The starting design is a 122-residue nanobody that sits against a helical face of its target, an ArnR1-like winged helix-turn-helix domain-containing protein from Nitrososphaerota.

Target sequence: MSNESFDKFLLKLFERTSDKGQISYFNKYDIGKEIGLLDNAEIDNVVKILVGDGFVANHEVTDSKIRITDEGKKRLENNQI

Starting nanobody: QVQLVESGGGSAQPGGSLRLSCAVSGSRDSLLSVGWFRQAPGKQRELVARIGTILGSINYADSVKGRFTISRDNGWNTVYLQSNSLKPEDSAVYYCNVRKADRDLLSLYEYWGQGTQVTVSS

Predicted starting complex, target first:
């Protein structure tokens, strides 16, 4: 799994996120399909890593629903150097 | 594509000030951050100051906090670094940096200027 796939997933999730004061959750498999990941197991692995790094959070009740965290937003802003 | 041109570098005495400018041209849609980095001979390039566009936060390296101020115009055509109370250890090439997304390609890009030299006499 390349860093490009993790950054693409995170960017797509951010693109769907409302910043108008309401936390919104999105289906992780919909996000994965939008960036060209067709295998749900691959999507699950990407999400597991992003959650483990603190960039994405799961919904407390619905395990397929995710959101970007503030740390994920910082990842998108910050330079890789 | 974005192009960045720095200006305003030069020589200063300790305690002096310089105002660095970065002219930003090209596409500025989906900006994620703008900032200044610096690199002294034999050292790694380091962050000086960054404005993040998503969270709206401004970050400074500890070594410049309280002395340097990053700003920009309303159109993001120019990014500035007001560098006050300059010290010899501030001597470096200063680079403007822009990070942006291409939402159609779901790609992240970083753009760098060619740099402007700041020299503070010891």

Numbering runs sequentially along each chain, without an antibody scheme. In the binder's CDR2, I54 and L55 lie against the target around K73. In CDR3, L106 and L108 cover the region around target L11 and K12, while R99 hydrogen-bonds to the backbone of target L76 and N78. Framework residues F37 and W112 meet the target's tail at N79 and I81.

Each step alters the parent sequence, meaning the best design so far, and its substitutions carry forward only if the design improves. All structures and outcomes here are computed predictions about the interface, not measurements.

Do R99->Y and L108->K compromise recognition of the target?

Prediction: Yes, recognition is compromised. Tyrosine rests against target N79 but loses arginine's backbone hydrogen bonds. Lysine only grazes the area where leucine covered target D7, L11 and L76. Either loss could be responsible.

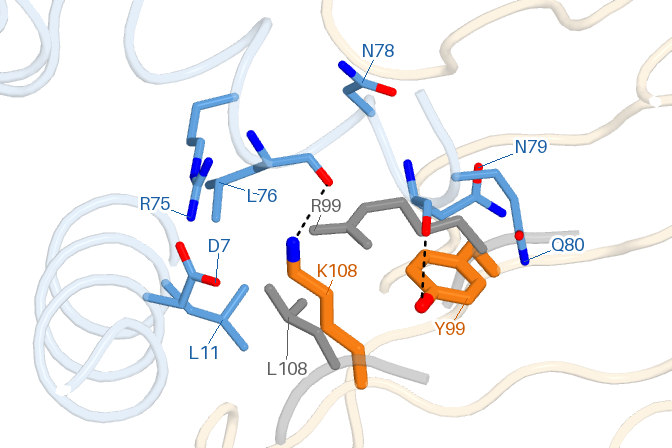
R99->Y and L108->K near target D7, L76 and N79, with old side chains gray, new ones orange and target residues blue. These views use one predicted model apiece and draw its polar contacts as dashes; the description keeps to bonds found in a majority of the models.

What is the binding outcome of R99->N with L106->S?

Prediction: Greatly impaired binding. No reliable pose emerges. Asparagine is probably too short for arginine's backbone bonds, and serine too small to replace leucine against target K12 and I35.

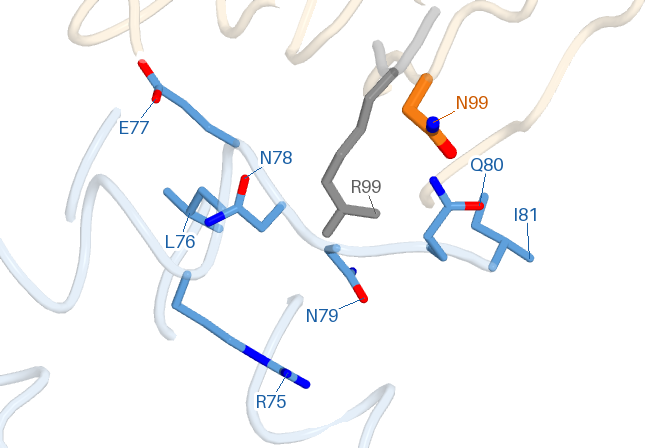
R99->N beside target residues R75 to I81.

Do S33->G and R103->L leave binding intact?

Prediction: Yes, and they improve it. Binder R103 only brushes target E15, whereas leucine settles against target L11, which binder L106 now reaches too. Glycine gives up serine's hydrogen bond to the target E77 backbone, but binder R50 gains one there. Better hydrophobic cover of target L11 plausibly contributes, and both substitutions enter the parent sequence.

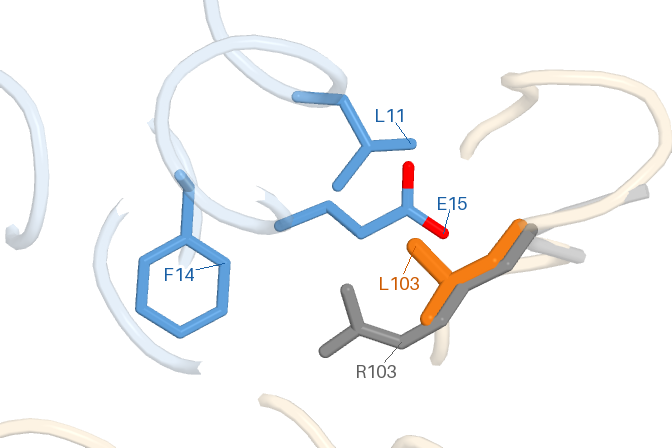
R103->L with target L11, F14 and E15.

Would G33->S, R99->G, L106->S and E110->D disrupt binding to the target?

Prediction: Yes, binding is severely disrupted. The nanobody cannot be placed with confidence. Likely costs include removing the arginine that bonds to the target backbone and shrinking the leucine that spans target K8, L11, K12 and I35.

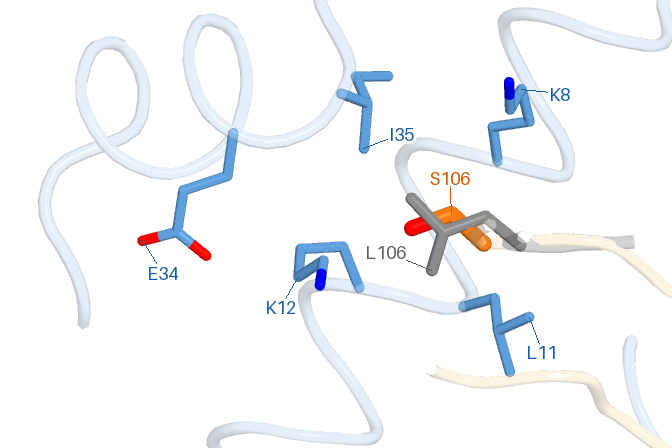
L106->S with target K8, L11, K12 and I35.

Which way does affinity move with L32->P and L103->S?

Prediction: Sharply downward. The two leucines normally meet target L76 and L11, respectively. The new pose is uncertain, but proline may distort CDR1, and serine offers little hydrophobic surface.

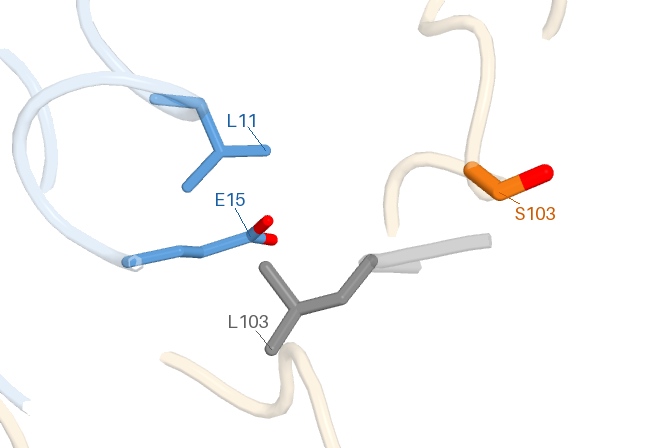
L103->S near target L11 and E15.

Do L32->I, N97->R, L103->F and L106->Q compromise recognition?

Prediction: Yes, recognition is badly compromised. Binder position 97 loses its hydrogen bond to target N79, and glutamine at 106 loses contact with target L11. Phenylalanine at 103 spreads across target L11, F14 and E15, so wider contact at one position does not guarantee a better design.

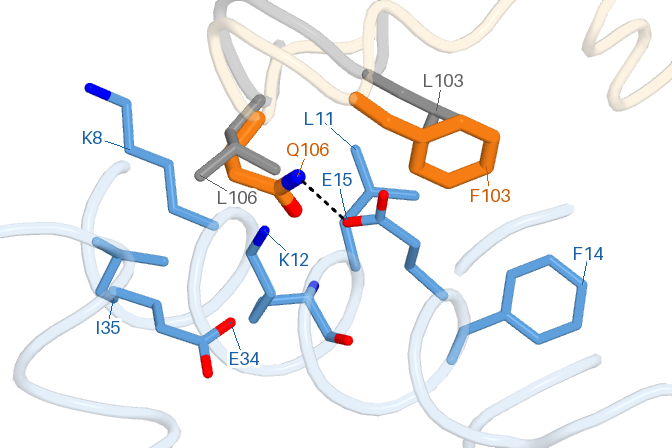
L106->Q and L103->F among target K8, L11, K12, F14 and I35.

How does binding fare with S30->R, R50->W, T53->A and K100->L?

Prediction: Improved binding. Binder R30 makes a new contact with target F14. Tryptophan keeps the hydrogen bond to the target E77 backbone and lays its ring against target N78 and N79, giving up arginine's bond to N79. Binder E110 shifts its hydrogen bond from target N79 to the Q80 backbone.

Binder position 53 loses its backbone bond to target E77, and position 100 has no lasting contact before or after. The new packing at 30 and 50 seems the likeliest benefit, though neither is isolated. All four substitutions join the parent sequence.

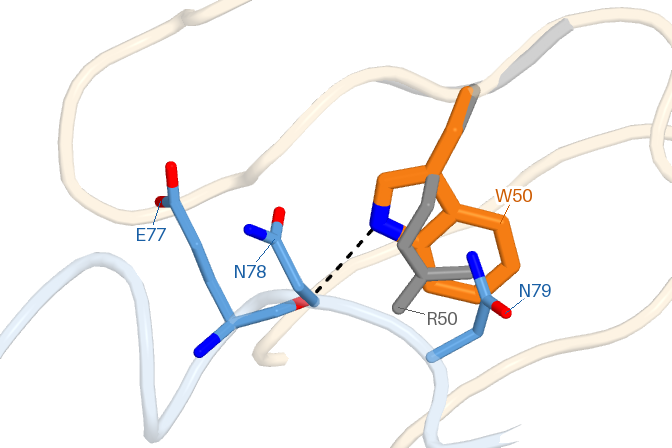
R50->W beside target E77, N78 and N79.

Do R99->D and L106->S leave binding intact?

Prediction: No, they strongly impair it. There is no dependable pose to inspect. Chemically, aspartate cannot donate hydrogen bonds to backbone carbonyls as arginine does, and serine again removes a broad hydrophobic contact.

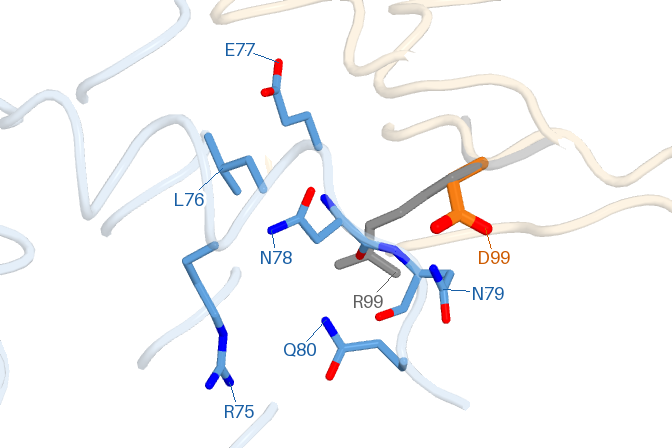
R99->D overlaid on the parent pose, near target L76, E77 and N78.

Would R99->N, L103->R, L106->S and E110->D disrupt binding?

Prediction: Yes, binding is disrupted. Binder N99 and D110 touch target I81 but lack their predecessors' bonds to the target backbone. Binder positions 103 and 106 both let go of target L11. New hydrogen bonds, including one from the serine to target K12, apparently do not compensate.

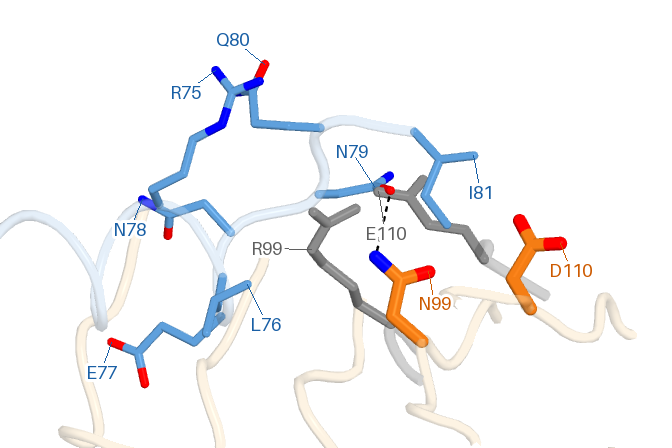
R99->N and E110->D along target residues R75 to I81.

In which direction does affinity move with L32->H, G33->K, I54->D and N59->T?

Prediction: Steeply downward. No convincing arrangement is found. In the parent sequence, L32 and I54 both lie against target E77, and I54 also meets target F14 and K73. Aspartate may both remove that packing and repel the glutamate.

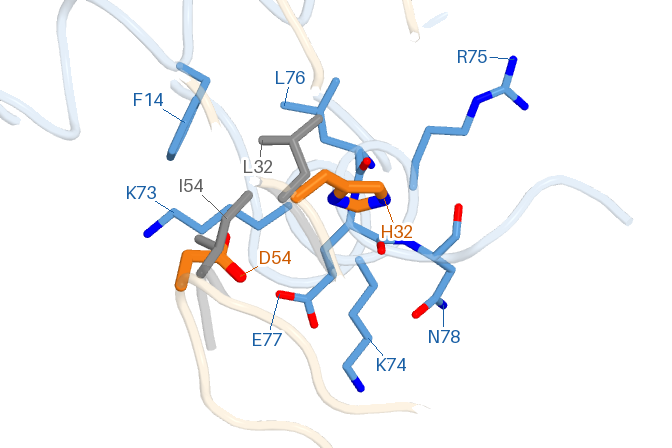
I54->D and L32->H overlaid on the parent pose, near target F14, K73, L76 and E77.

Do W50->L, A53->H, D102->V and E110->K compromise recognition of the target?

Prediction: Yes, recognition is heavily compromised. Leucine lacks tryptophan's ring NH, loses the bond to target E77 and touches target Q80 instead. Lysine merely skims the tail that glutamate bonded to, and binder R99 loses its bond to target N78. The hold on the tail seems to loosen broadly.

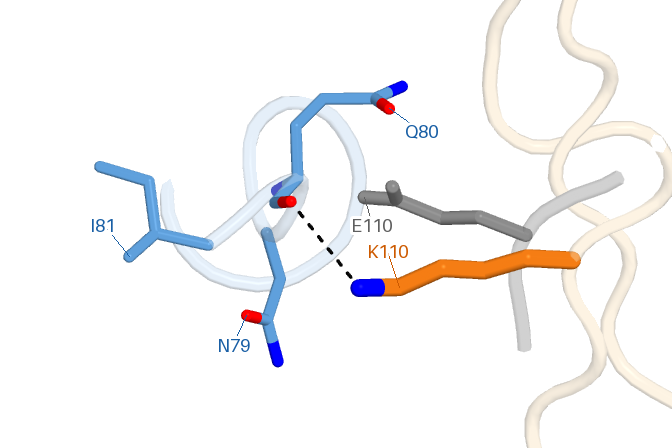
E110->K with target N79, Q80 and I81.

What binding outcome follows from G52->D and G56->A?

Prediction: Severely impaired binding. Both glycines make only glancing contact with target E77, and the new pose is unresolved, so contacts do not explain the drop. CDR2 may need glycine's small size or backbone freedom, or aspartate may repel target E77.

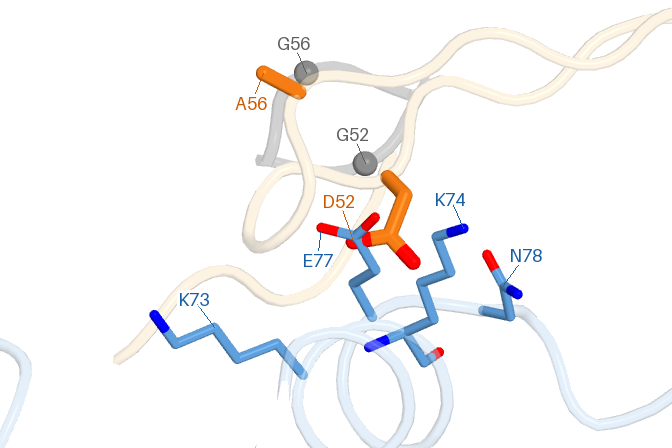
G52->D and G56->A overlaid on the parent pose, near target K73, K74 and E77.

Do L32->I and R99->F leave binding intact?

Prediction: No, they impair it greatly. The complex has no trustworthy pose. Phenylalanine supplies bulk without arginine's hydrogen-bond donors, and isoleucine's different branching may fit less well against target L76 and E77.

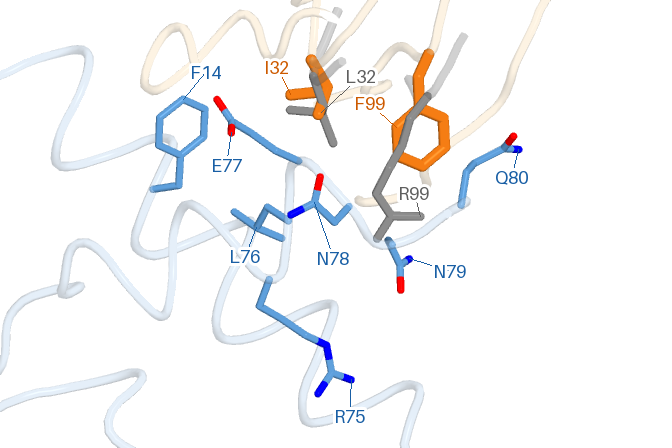
R99->F and L32->I around target L76, E77 and N78.

Would L55->F, S107->D, L108->I and E110->D disrupt binding to the target?

Prediction: Yes, binding is badly disrupted. Phenylalanine keeps the contacts of binder L55, but isoleucine at 108 scarcely reaches target D7, L11 and L76. The shorter acid at 110 bonds to target N79 in place of the Q80 backbone. Even conservative substitutions may matter where shape and reach set the fit.

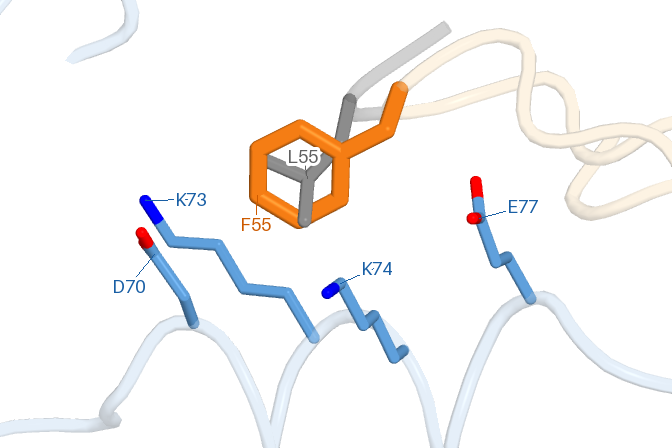
L55->F with target D70, K73, K74 and E77.

Where does affinity go with L32->M, L55->P, S57->A and S107->N?

Prediction: Far downward. The binder's placement becomes unreliable. One suspect is proline, which has no backbone NH and replaces a leucine whose backbone hydrogen-bonds to target E77.

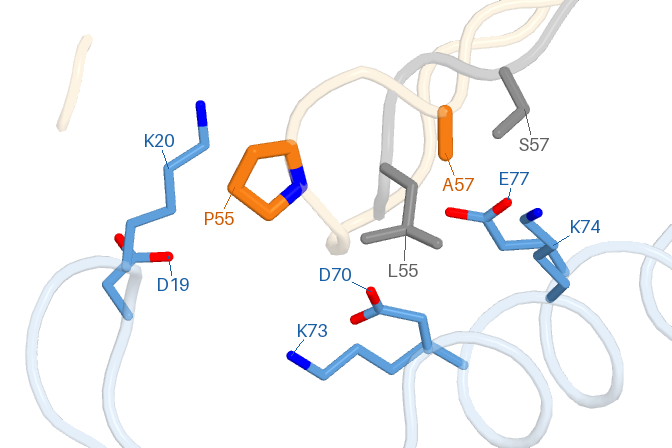
L55->P and S57->A near target D70, K73, K74 and E77.

Do L55->R and L103->K compromise recognition?

Prediction: Yes, recognition suffers greatly. Arginine keeps the backbone bond to target E77, but loses contact with target D70 and brings a positive charge close to target K74. Lysine leaves target L11 and finds no stable partner. Repulsion and lost hydrophobic contact could both contribute.

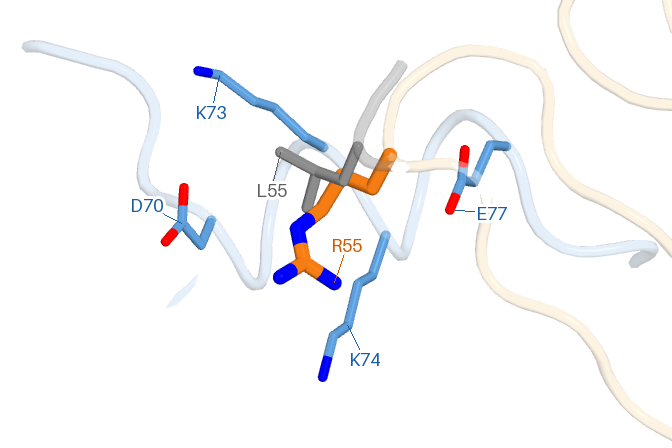
L55->R beside target D70, K73, K74 and E77.

How does binding turn out with W50->Q and I54->Y?

Prediction: Strongly impaired binding. Glutamine bonds to the target backbone at N79 instead of E77, while tyrosine keeps target F14 and E77 but loses K73. Binder F37 and W112 also release target I81, and binder E110 loses its bond to target Q80, suggesting that changes in CDR2 can unseat the tail.

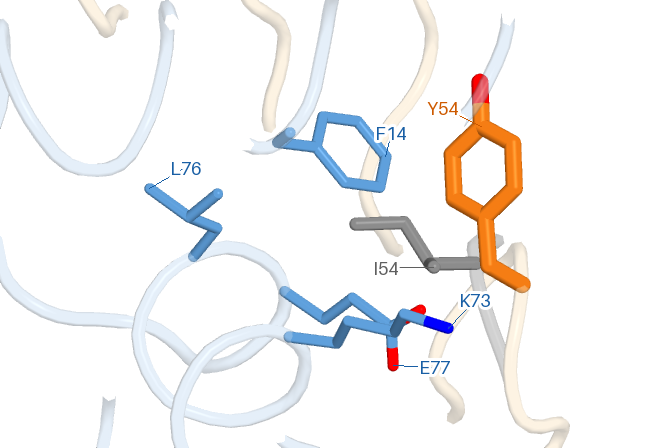
I54->Y with target F14, K73, L76 and E77.

The best design overall carries S30->R, S33->G, R50->W, T53->A, K100->L and R103->L. It is predicted to be far better than the start, with moderate confidence in its modelled interface.

Final sequence: QVQLVESGGGSAQPGGSLRLSCAVSGSRDRLLGVGWFRQAPGKQRELVAWIGAILGSINYADSVKGRFTISRDNGWNTVYLQSNSLKPEDSAVYYCNVRLADLDLLSLYEYWGQGTQVTVSS

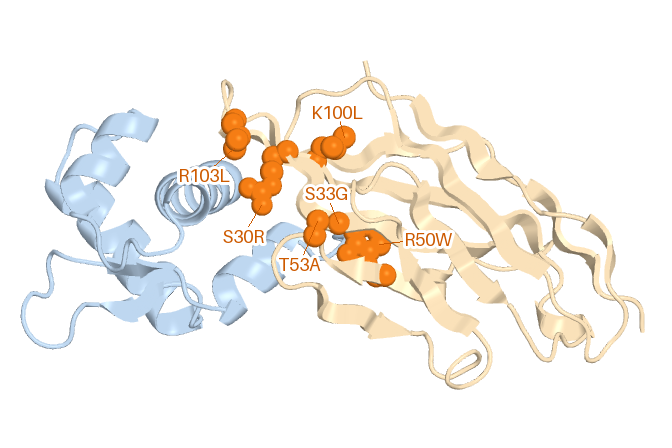
The final complex, with the target pale blue, the binder pale orange and side chains that differ from the start as orange spheres.

What this target wants has to be inferred from groups of substitutions, since none is tested alone. Around target L11, the predictions favor a hydrophobic cluster of binder leucines at 103, 106 and 108. Around target K73 to E77, they favor aliphatic side chains at binder L32, I54 and L55, with the CDR2 backbone bonding to target E77 and binder G52 and G56 retained. Binder R30 adds contact with target F14.

Toward the target's tail, the predictions favor side chains that can reach its backbone: the long donor R99, the aromatic donor W50 and the full-length acid E110, supported by framework aromatics F37 and W112. They argue against replacing binder R99, putting polar or charged residues in the leucine cluster, introducing proline at binder 32 or 55, and placing like charges beside target K74 or E77.